# Substitutions in a nanobody designed against an AsnC family regulator

The target was an AsnC family transcriptional regulator from Actinomycetota.

Target sequence: MIKAYILVQTEVGAAGQVTETVRSLPGVRSAEIVAGPYDAIVVAEAPTVQSLGREVIAAVQEVPRITRTTTCTVVEF

Starting nanobody (numbered sequentially, not by an antibody scheme): QVQLVESGGGLVQAGGSLRLSCAASGFDGFFLLSGWYRQAPGKQRELVAAIILKKRITYGDSVKGRFTISRGNAKNTVYLQMNSLSVEDTAVYYCARGTRLRTWKAEEEGLDYWGQGTQVTVSS

Backbone model:
Amino acid sequence: MIKAYILVQTEVGAAGQVTETVRSLPGVRSAEIVAGPYDAIVVAEAPTVQSLGREVIAAVQEVPRITRTTTCTVVEF
Amino acid sequence: QVQLVESGGGLVQAGGSLRLSCAASGFDGFFLLSGWYRQAPGKQRELVAAIILKKRITYGDSVKGRFTISRGNAKNTVYLQMNSLSVEDTAVYYCARGTRLRTWKAEEEGLDYWGQGTQVTVSS
């Protein structure tokens, strides 16, 4: 399984609705509202890098009231 | 309190067209899955068309190229444009919608909300 953190910015006041919707998508392990330069952090997983990008990340970007996403894929050294 | 209401069904001659609409009330969120299903007498309910989020569309094999599913702009409304209708398309058409996805395959999902159905009858 490939794991990533998706850092999410939302419209003002939308973080609750956004995280609730995102939690209902396949491949989303968790979504939490945070304080800081982002409004939510999403933990995502997929079997391959291709499915992570084409299915999970793309779907999160389609959720209404998201303004920006930044994806940090987990690496091991 | 979520209610789905279908409209646009009726009687049409073979080769004709119909447009079905499904309006939702009592829901303030975003439906992740929206779809049209049909059941002819003596047959199992089958998927006609589904849309996941905004642009992931699936059609049943028998309707591909003839039917088009779309979402409305401002409302939780989904449409089914049915062209080149034949007698084989006669059925009760149901709108169904879901707020949760377990997979990316619409045909494998259980739907949370169902409308009462609208009859489509195609005469020869």
């Amino acid at each position: 399984m490939i794991k990533a953190y998706i850092l999410v910015q939302t419209e003002v006041g939308a973080a609750g609705q956004v995280t609730e919707t995102v939690r209902s998508l396949p491949g989303v392990r968790s979504a939490e509202i945070v304080a800081g330069p982002y409004d939510a952090i999403v933990v995502a997983e997929a079997p391959t890098v291709q499915s992570l990008g084409r299915e999970v990340i793309a779907a999160v970007q389609e959720v209404p009231r998201i303004t920006r996403t930044t994806t940090c894929t987990v690496v091991e050294f | 309190q979520v209610q789905l209401v279908e409209s646009g069904g009726g009687l049409v001659q073979a080769g004709g067209s119909l447009r079905l609409s499904c309006a939702a009330s009592g829901f303030d969120g975003f439906f992740l899955l929206s779809g049209w299903y049909r059941q002819a007498p003596g047959k199992q309910r089958e998927l006609v068309a589904a849309i996941i989020l905004k642009k992931r569309i699936t059609y049943g094999d028998s309707v591909k190229g003839r039917f088009t599913i779309s979402r409305g702009n401002a409302k939780n409304t989904v449409y089914l444009q049915m062209n080149s209708l034949s007698v084989e398309d006669t059925a009760v058409y149901y709108c169904a919608r879901g707020t949760r996805l377990r997979t990316w395959k619409a045909e494998e999902e259980g739907l949370d909300y169902w409308g009462q159905g609208t009859q489509v009858t195609v005469s020869s």

All structures and binding effects described here were computed, and only experiments could confirm them.

## 1. R56Y

R56Y, in CDR2, came out behind the starting template in the prediction. The arginine had formed a salt bridge with target E62 and hydrogen bonds to the target backbone at R54 and E55. The mutant could not be placed reliably, perhaps because a rigid, neutral ring suited this acidic neighbourhood less than a flexible cation.

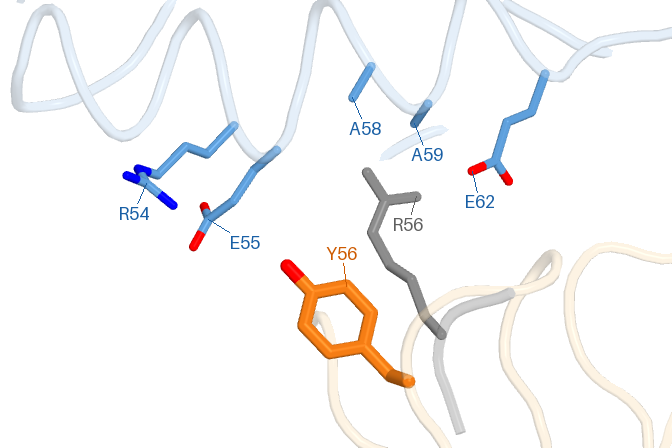
R56Y, with the old side chain gray, the new one orange, and target R54, E55, A58, A59 and E62 blue. The close-ups each come from a single predicted structure, whose polar contacts are dashed; the text follows the consensus of the predictions, so the two can differ.

## 2. L53A and W104R

Together, L53A in CDR2 and W104R in CDR3 came out far behind. Binder L53 had rested against target L25, A59 and E62, while W104 had covered target L25, P26, E55, V56 and A59 and hydrogen-bonded to E55. No dependable binding mode remained, plausibly through loss of nonpolar packing, though neither substitution was isolated.

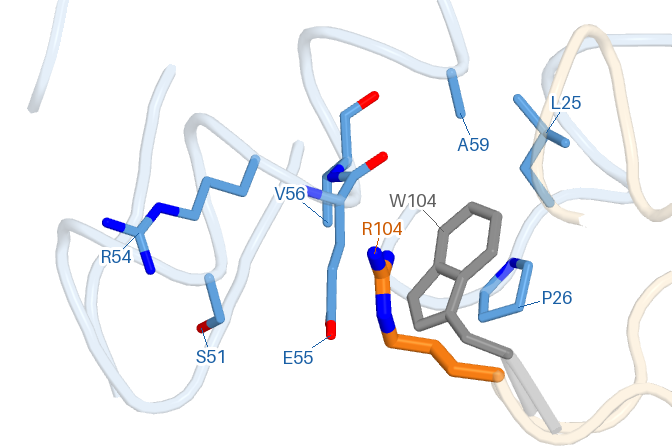
W104R laid onto the template's pose, near target L25, P26, E55, V56 and A59.

## 3. F30K and R102F

The prediction put F30K with R102F far behind the template. F30, in CDR1, had lain against target P64, whereas R102, in CDR3, had only grazed target P26. The mutant's placement was uncertain. Loss of the aromatic contact with proline was one possible cause, but the two effects could not be separated.

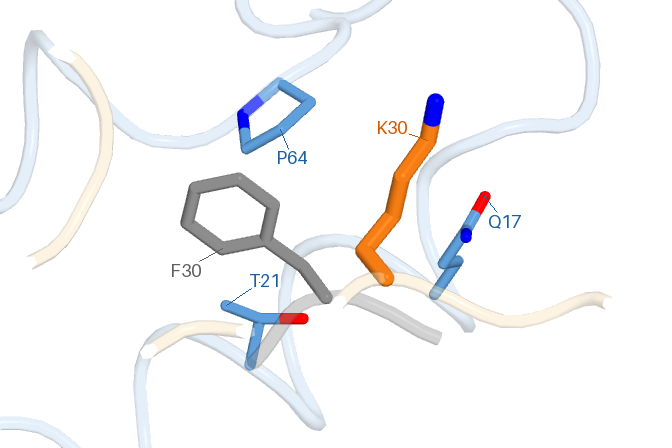
F30K beside target Q17, T21 and P64.

## 4. F30I

F30I alone came out far behind. With the ring against target P64 removed, the model found no convincing complex. Isoleucine is also hydrophobic, which suggested that side-chain shape mattered here.

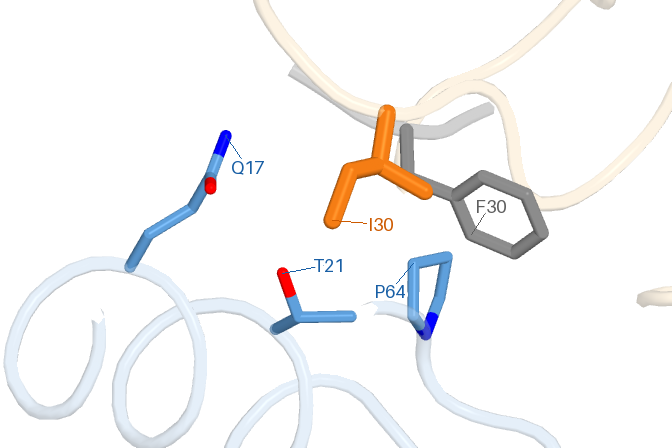
F30I near target Q17, T21 and P64.

## 5. K55R

K55R, in CDR2, finished about level with the template and was not kept. The lysine had leaned on target E62; arginine preserved that contact and added a salt bridge. The cost of desolvating the charges may have offset their attraction.

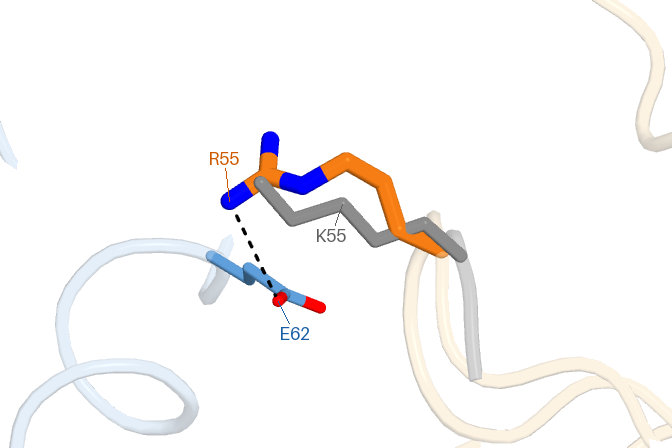
K55R beside target E62.

## 6. W104H

The W104H mutant fell far behind in the prediction. Tryptophan had spanned the target patch from L25 and P26 to E55, V56 and A59, but histidine gave no reliable arrangement. Its smaller, more polar ring probably matched this largely nonpolar surface poorly.

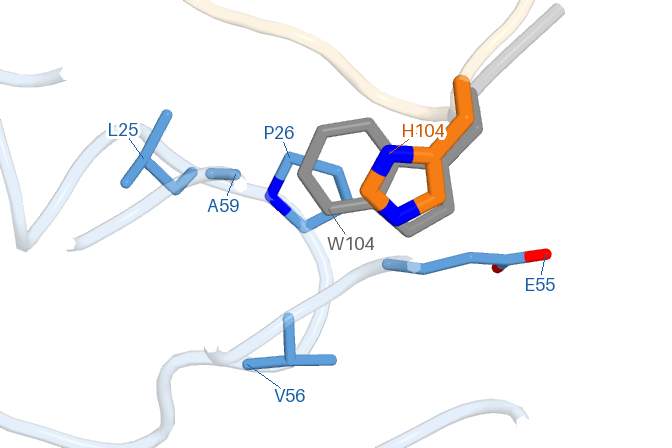
W104H with target L25, P26, E55, V56 and A59.

## 7. L53N

L53N came out far behind. Leucine had fitted against target L25, A59 and E62, whereas the mutant had no well-defined position. Burying a polar amide against leucine and alanine was probably unfavorable.

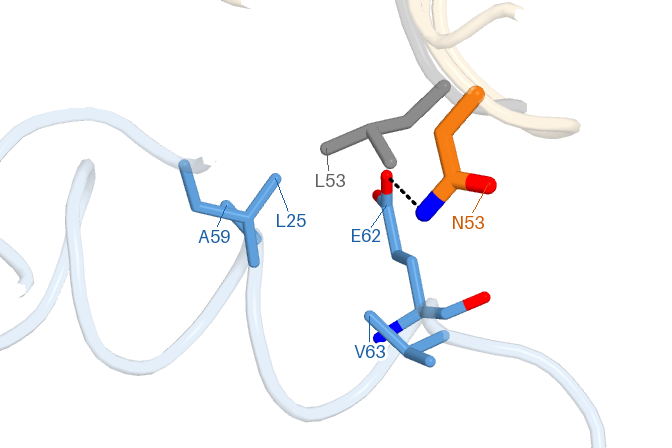
L53N among target L25, A59, E62 and V63.

## 8. G29T

G29T, in CDR1, ended behind the template. Glycine had only brushed target Q17, and threonine made no persistent contact. The contacts explained little; the loop may have relied on glycine's backbone freedom.

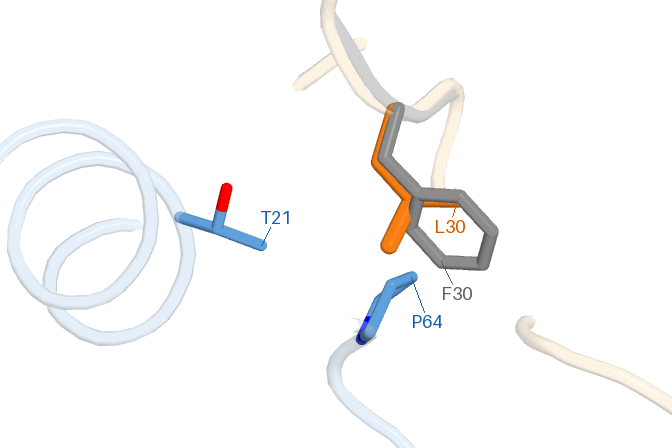
G29T near target Q17.

## 9. G110Q

G110Q, in CDR3, came out ahead in the prediction and was carried into the template. Neither glycine nor glutamine touched the target consistently, so direct contacts did not explain the gain. An effect on loop conformation was possible.

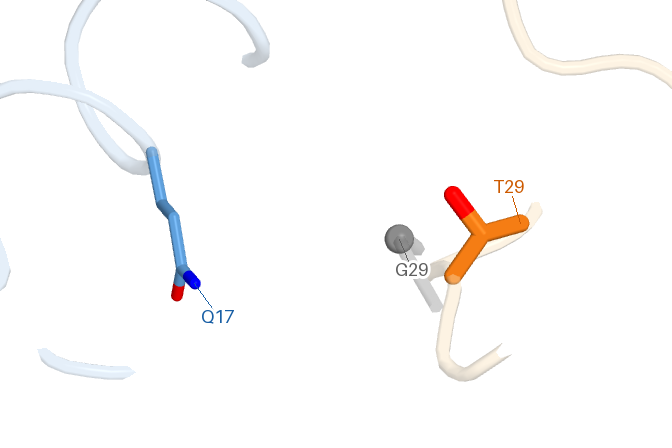
Wait: the mutants from the eighth onward are restated below in their proper order.

## 8. F30L

F30L came out far behind the starting template. The phenylalanine had met target P64, and the leucine mutant could not be positioned with confidence. This again suggested a preference for a flat aromatic face against the proline.

## 10. G110Q

The G110Q mutant served as the template from this point.

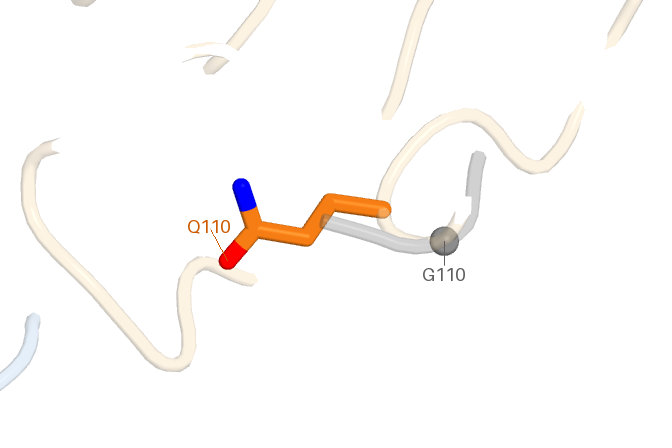
G110Q, with no target residue close enough to be drawn.

## 11. L32Q

L32Q, in CDR1, came out far behind the new template. Leucine had sat against target S24 and L25, and glutamine left the complex poorly defined. A polar amide was presumably a poor partner for target L25.

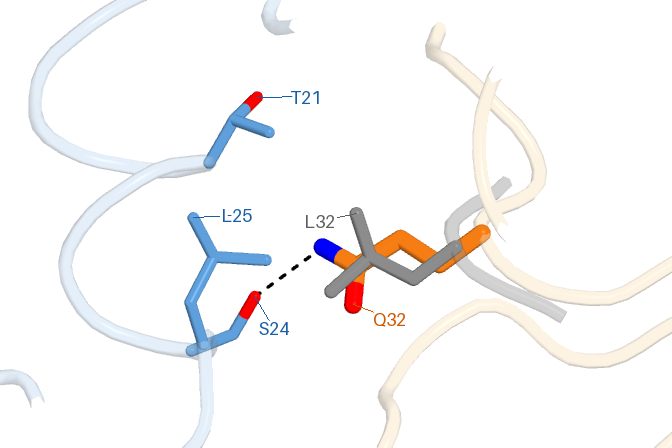
L32Q beside target T21, S24 and L25.

## 12. F30I

Repeated on the template carrying G110Q, F30I again fell far behind. This time isoleucine contacted target T21 and P64, as phenylalanine did in this template. Reaching the same residues apparently did not replace the broad face of the ring.

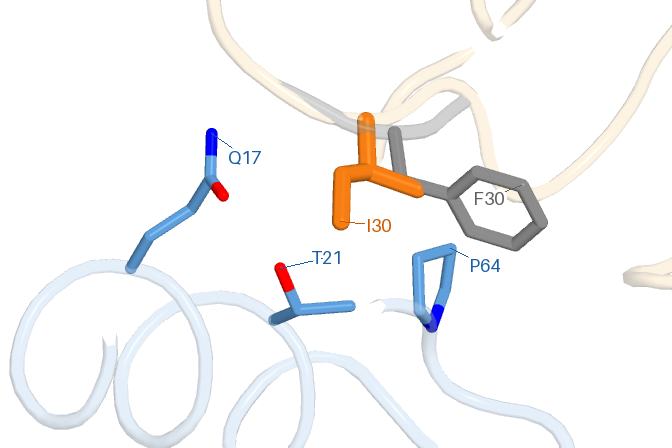
F30I with target Q17, T21 and P64.

## 13. T99L and W104N

The CDR3 pair T99L and W104N came out far behind. Binder T99 had scarcely reached target S24, whereas W104 had covered target L25, P26, E55, V56 and A59. No trustworthy placement emerged. Losing the large ring seemed the likelier cause, although neither substitution was tested alone.

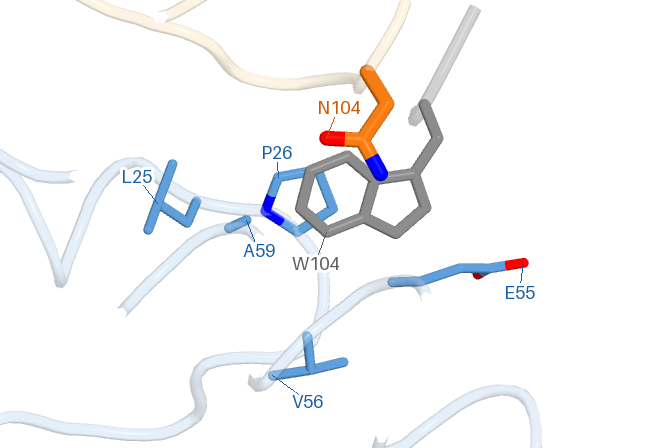
W104N near target L25, P26, E55, V56 and A59.

## 14. W104L

W104L finished behind in the prediction. Leucine still met target P26 and E55 but no longer reached L25, V56 or A59. Binder L53 also lost target L25, and binder R56 lost its hydrogen bonds to the target backbone. A smaller aliphatic group seemed to fill the site only partly.

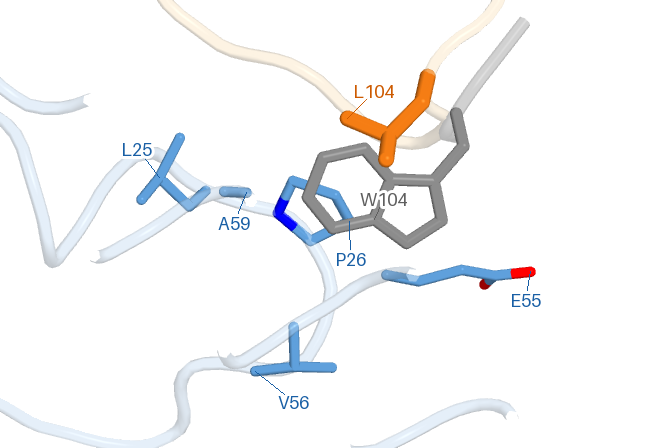
W104L with target L25, P26, E55, V56 and A59.

## 15. L32F

The prediction placed L32F far behind. The leucine's packing against target S24 and L25 gave way to an uncertain binding mode. Together with L32Q, this suggested that the position was sensitive to both bulk and polarity.

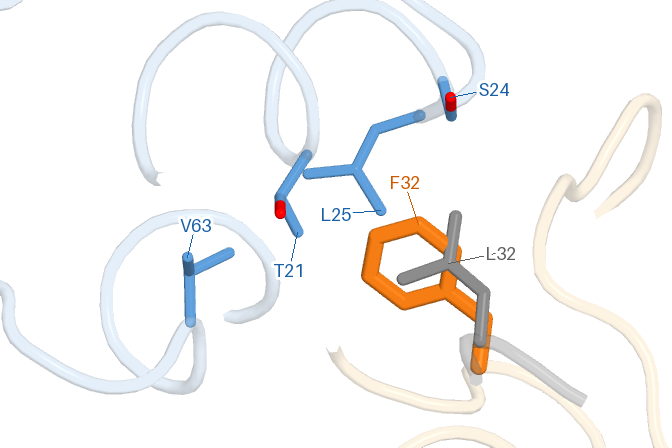
L32F among target T21, S24, L25 and V63.

## 16. R100N and L101I

R100N with L101I, both in CDR3, came out far behind. Binder N100 hydrogen-bonded to target S24 where arginine had packed. Binder I101 kept target P26 but lacked the leucine's backbone-to-backbone hydrogen bond with S24, and W104 lost target V56. Branching close to the backbone may have shifted the loop, but the substitutions were not separated.

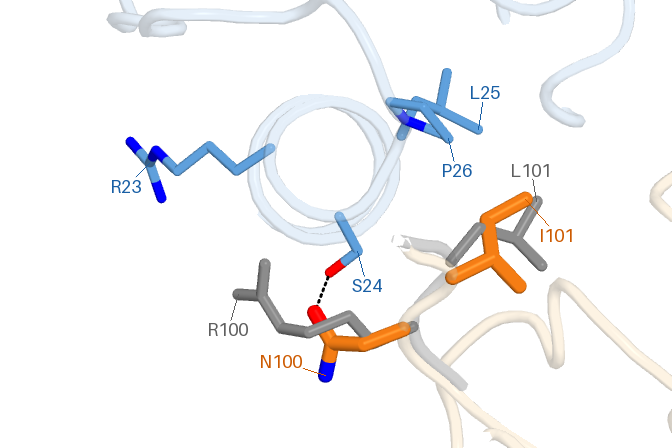
R100N and L101I beside target R23, S24, L25 and P26.

## 17. L53I and W104F

L53I with W104F came out ahead, and both entered the template. Binder I53 retained target L25, A59 and E62, while F104 kept target P26, E55, V56 and A59 but not L25. Elsewhere, binder L32 gained target T21 and K55 gained a backbone hydrogen bond to target E62, while R56 lost its hydrogen bonds to the target backbone. The two nonpolar replacements may have let the loops settle more favorably; neither could be credited alone.

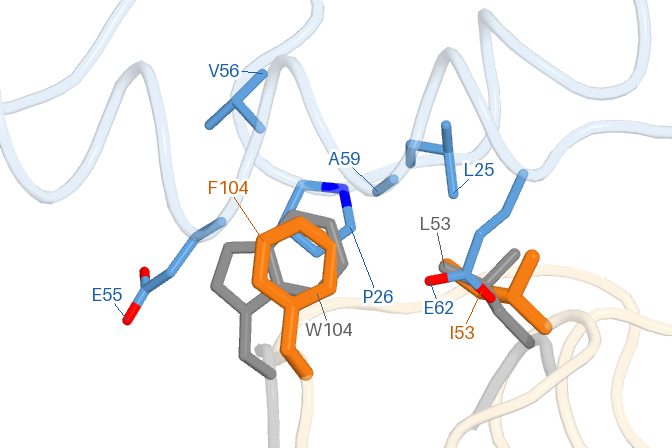
L53I and W104F with target L25, P26, E55, V56, A59 and E62.

## 18. R56K

R56K moved ahead in the prediction and was retained. Arginine had lain against target A59 and E62, forming a salt bridge with the latter. Lysine made no lasting contact, but neighbouring binder K55 now packed against E62. The contacts did not fully explain the gain, though the salt bridge appeared dispensable in this template.

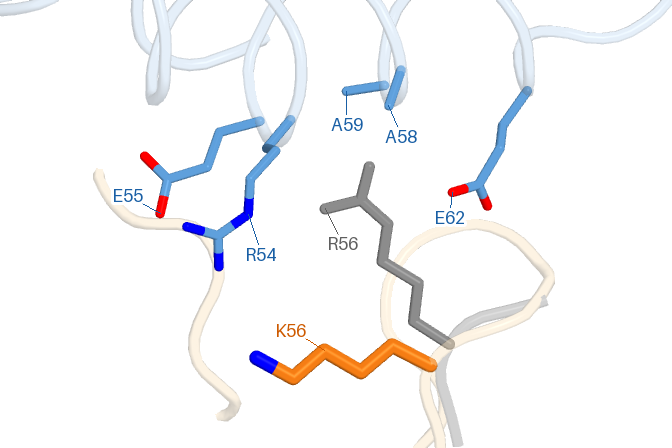
R56K near target R54, E55, A58, A59 and E62.

## 19. F30M and L32N

Combined, F30M and L32N came out far behind. Binder M30 still met target T21 and P64, but N32 only skimmed target T21, S24 and L25, where leucine had packed. Either the missing ring or the shorter, polar side chain could have been responsible.

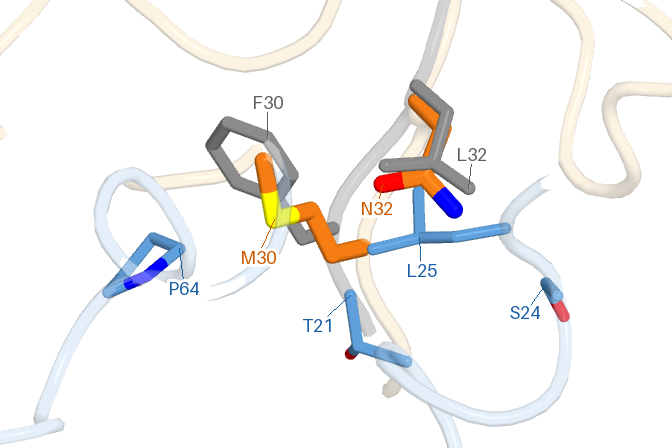
F30M and L32N beside target T21, S24, L25 and P64.

## What the predictions favored

The best design was mutant 18, carrying L53I, R56K, W104F and G110Q. It came out far ahead of the starting nanobody, with a confidently predicted interface.

Final sequence: QVQLVESGGGLVQAGGSLRLSCAASGFDGFFLLSGWYRQAPGKQRELVAAIIIKKKITYGDSVKGRFTISRGNAKNTVYLQMNSLSVEDTAVYYCARGTRLRTFKAEEEQLDYWGQGTQVTVSS

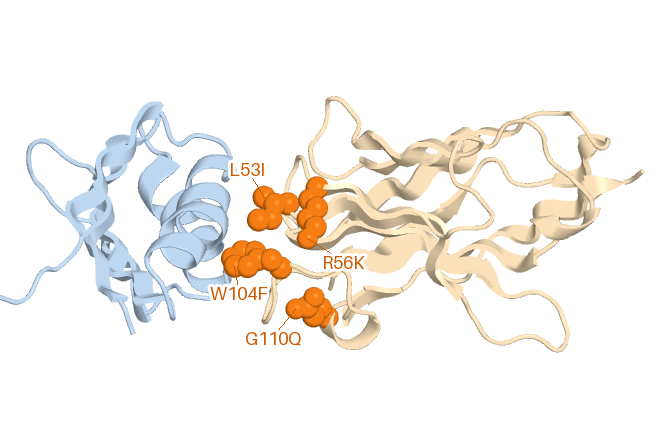
The final complex, with the target pale blue, the binder pale orange and the side chains that differ from the start as orange spheres.

The predictions favored closely fitted nonpolar side chains from all three binder loops. CDR1 did best with phenylalanine at 30, against target T21 and P64, and leucine at 32, against target T21, S24 and L25. An aliphatic residue at 53 and a hydrophobic aromatic at 104 covered the surface around target L25, P26, V56 and A59, with isoleucine and phenylalanine the best pair tried.

Hydrogen bonds from the binder backbone surrounded this core: D28 to target Q17, K54 and K55 to target E62, and L101 to target S24. Lysine at 56 and glutamine at 110 were favored without steady contacts, and salt bridges to target E62 offered no clear advantage.

The predictions disfavored polar side chains at 32, 53 and 104, nonaromatic ones at 30 and 104, phenylalanine at 32, tyrosine at 56, threonine in place of G29, and the paired change at 100 and 101 that lost the backbone bond to target S24.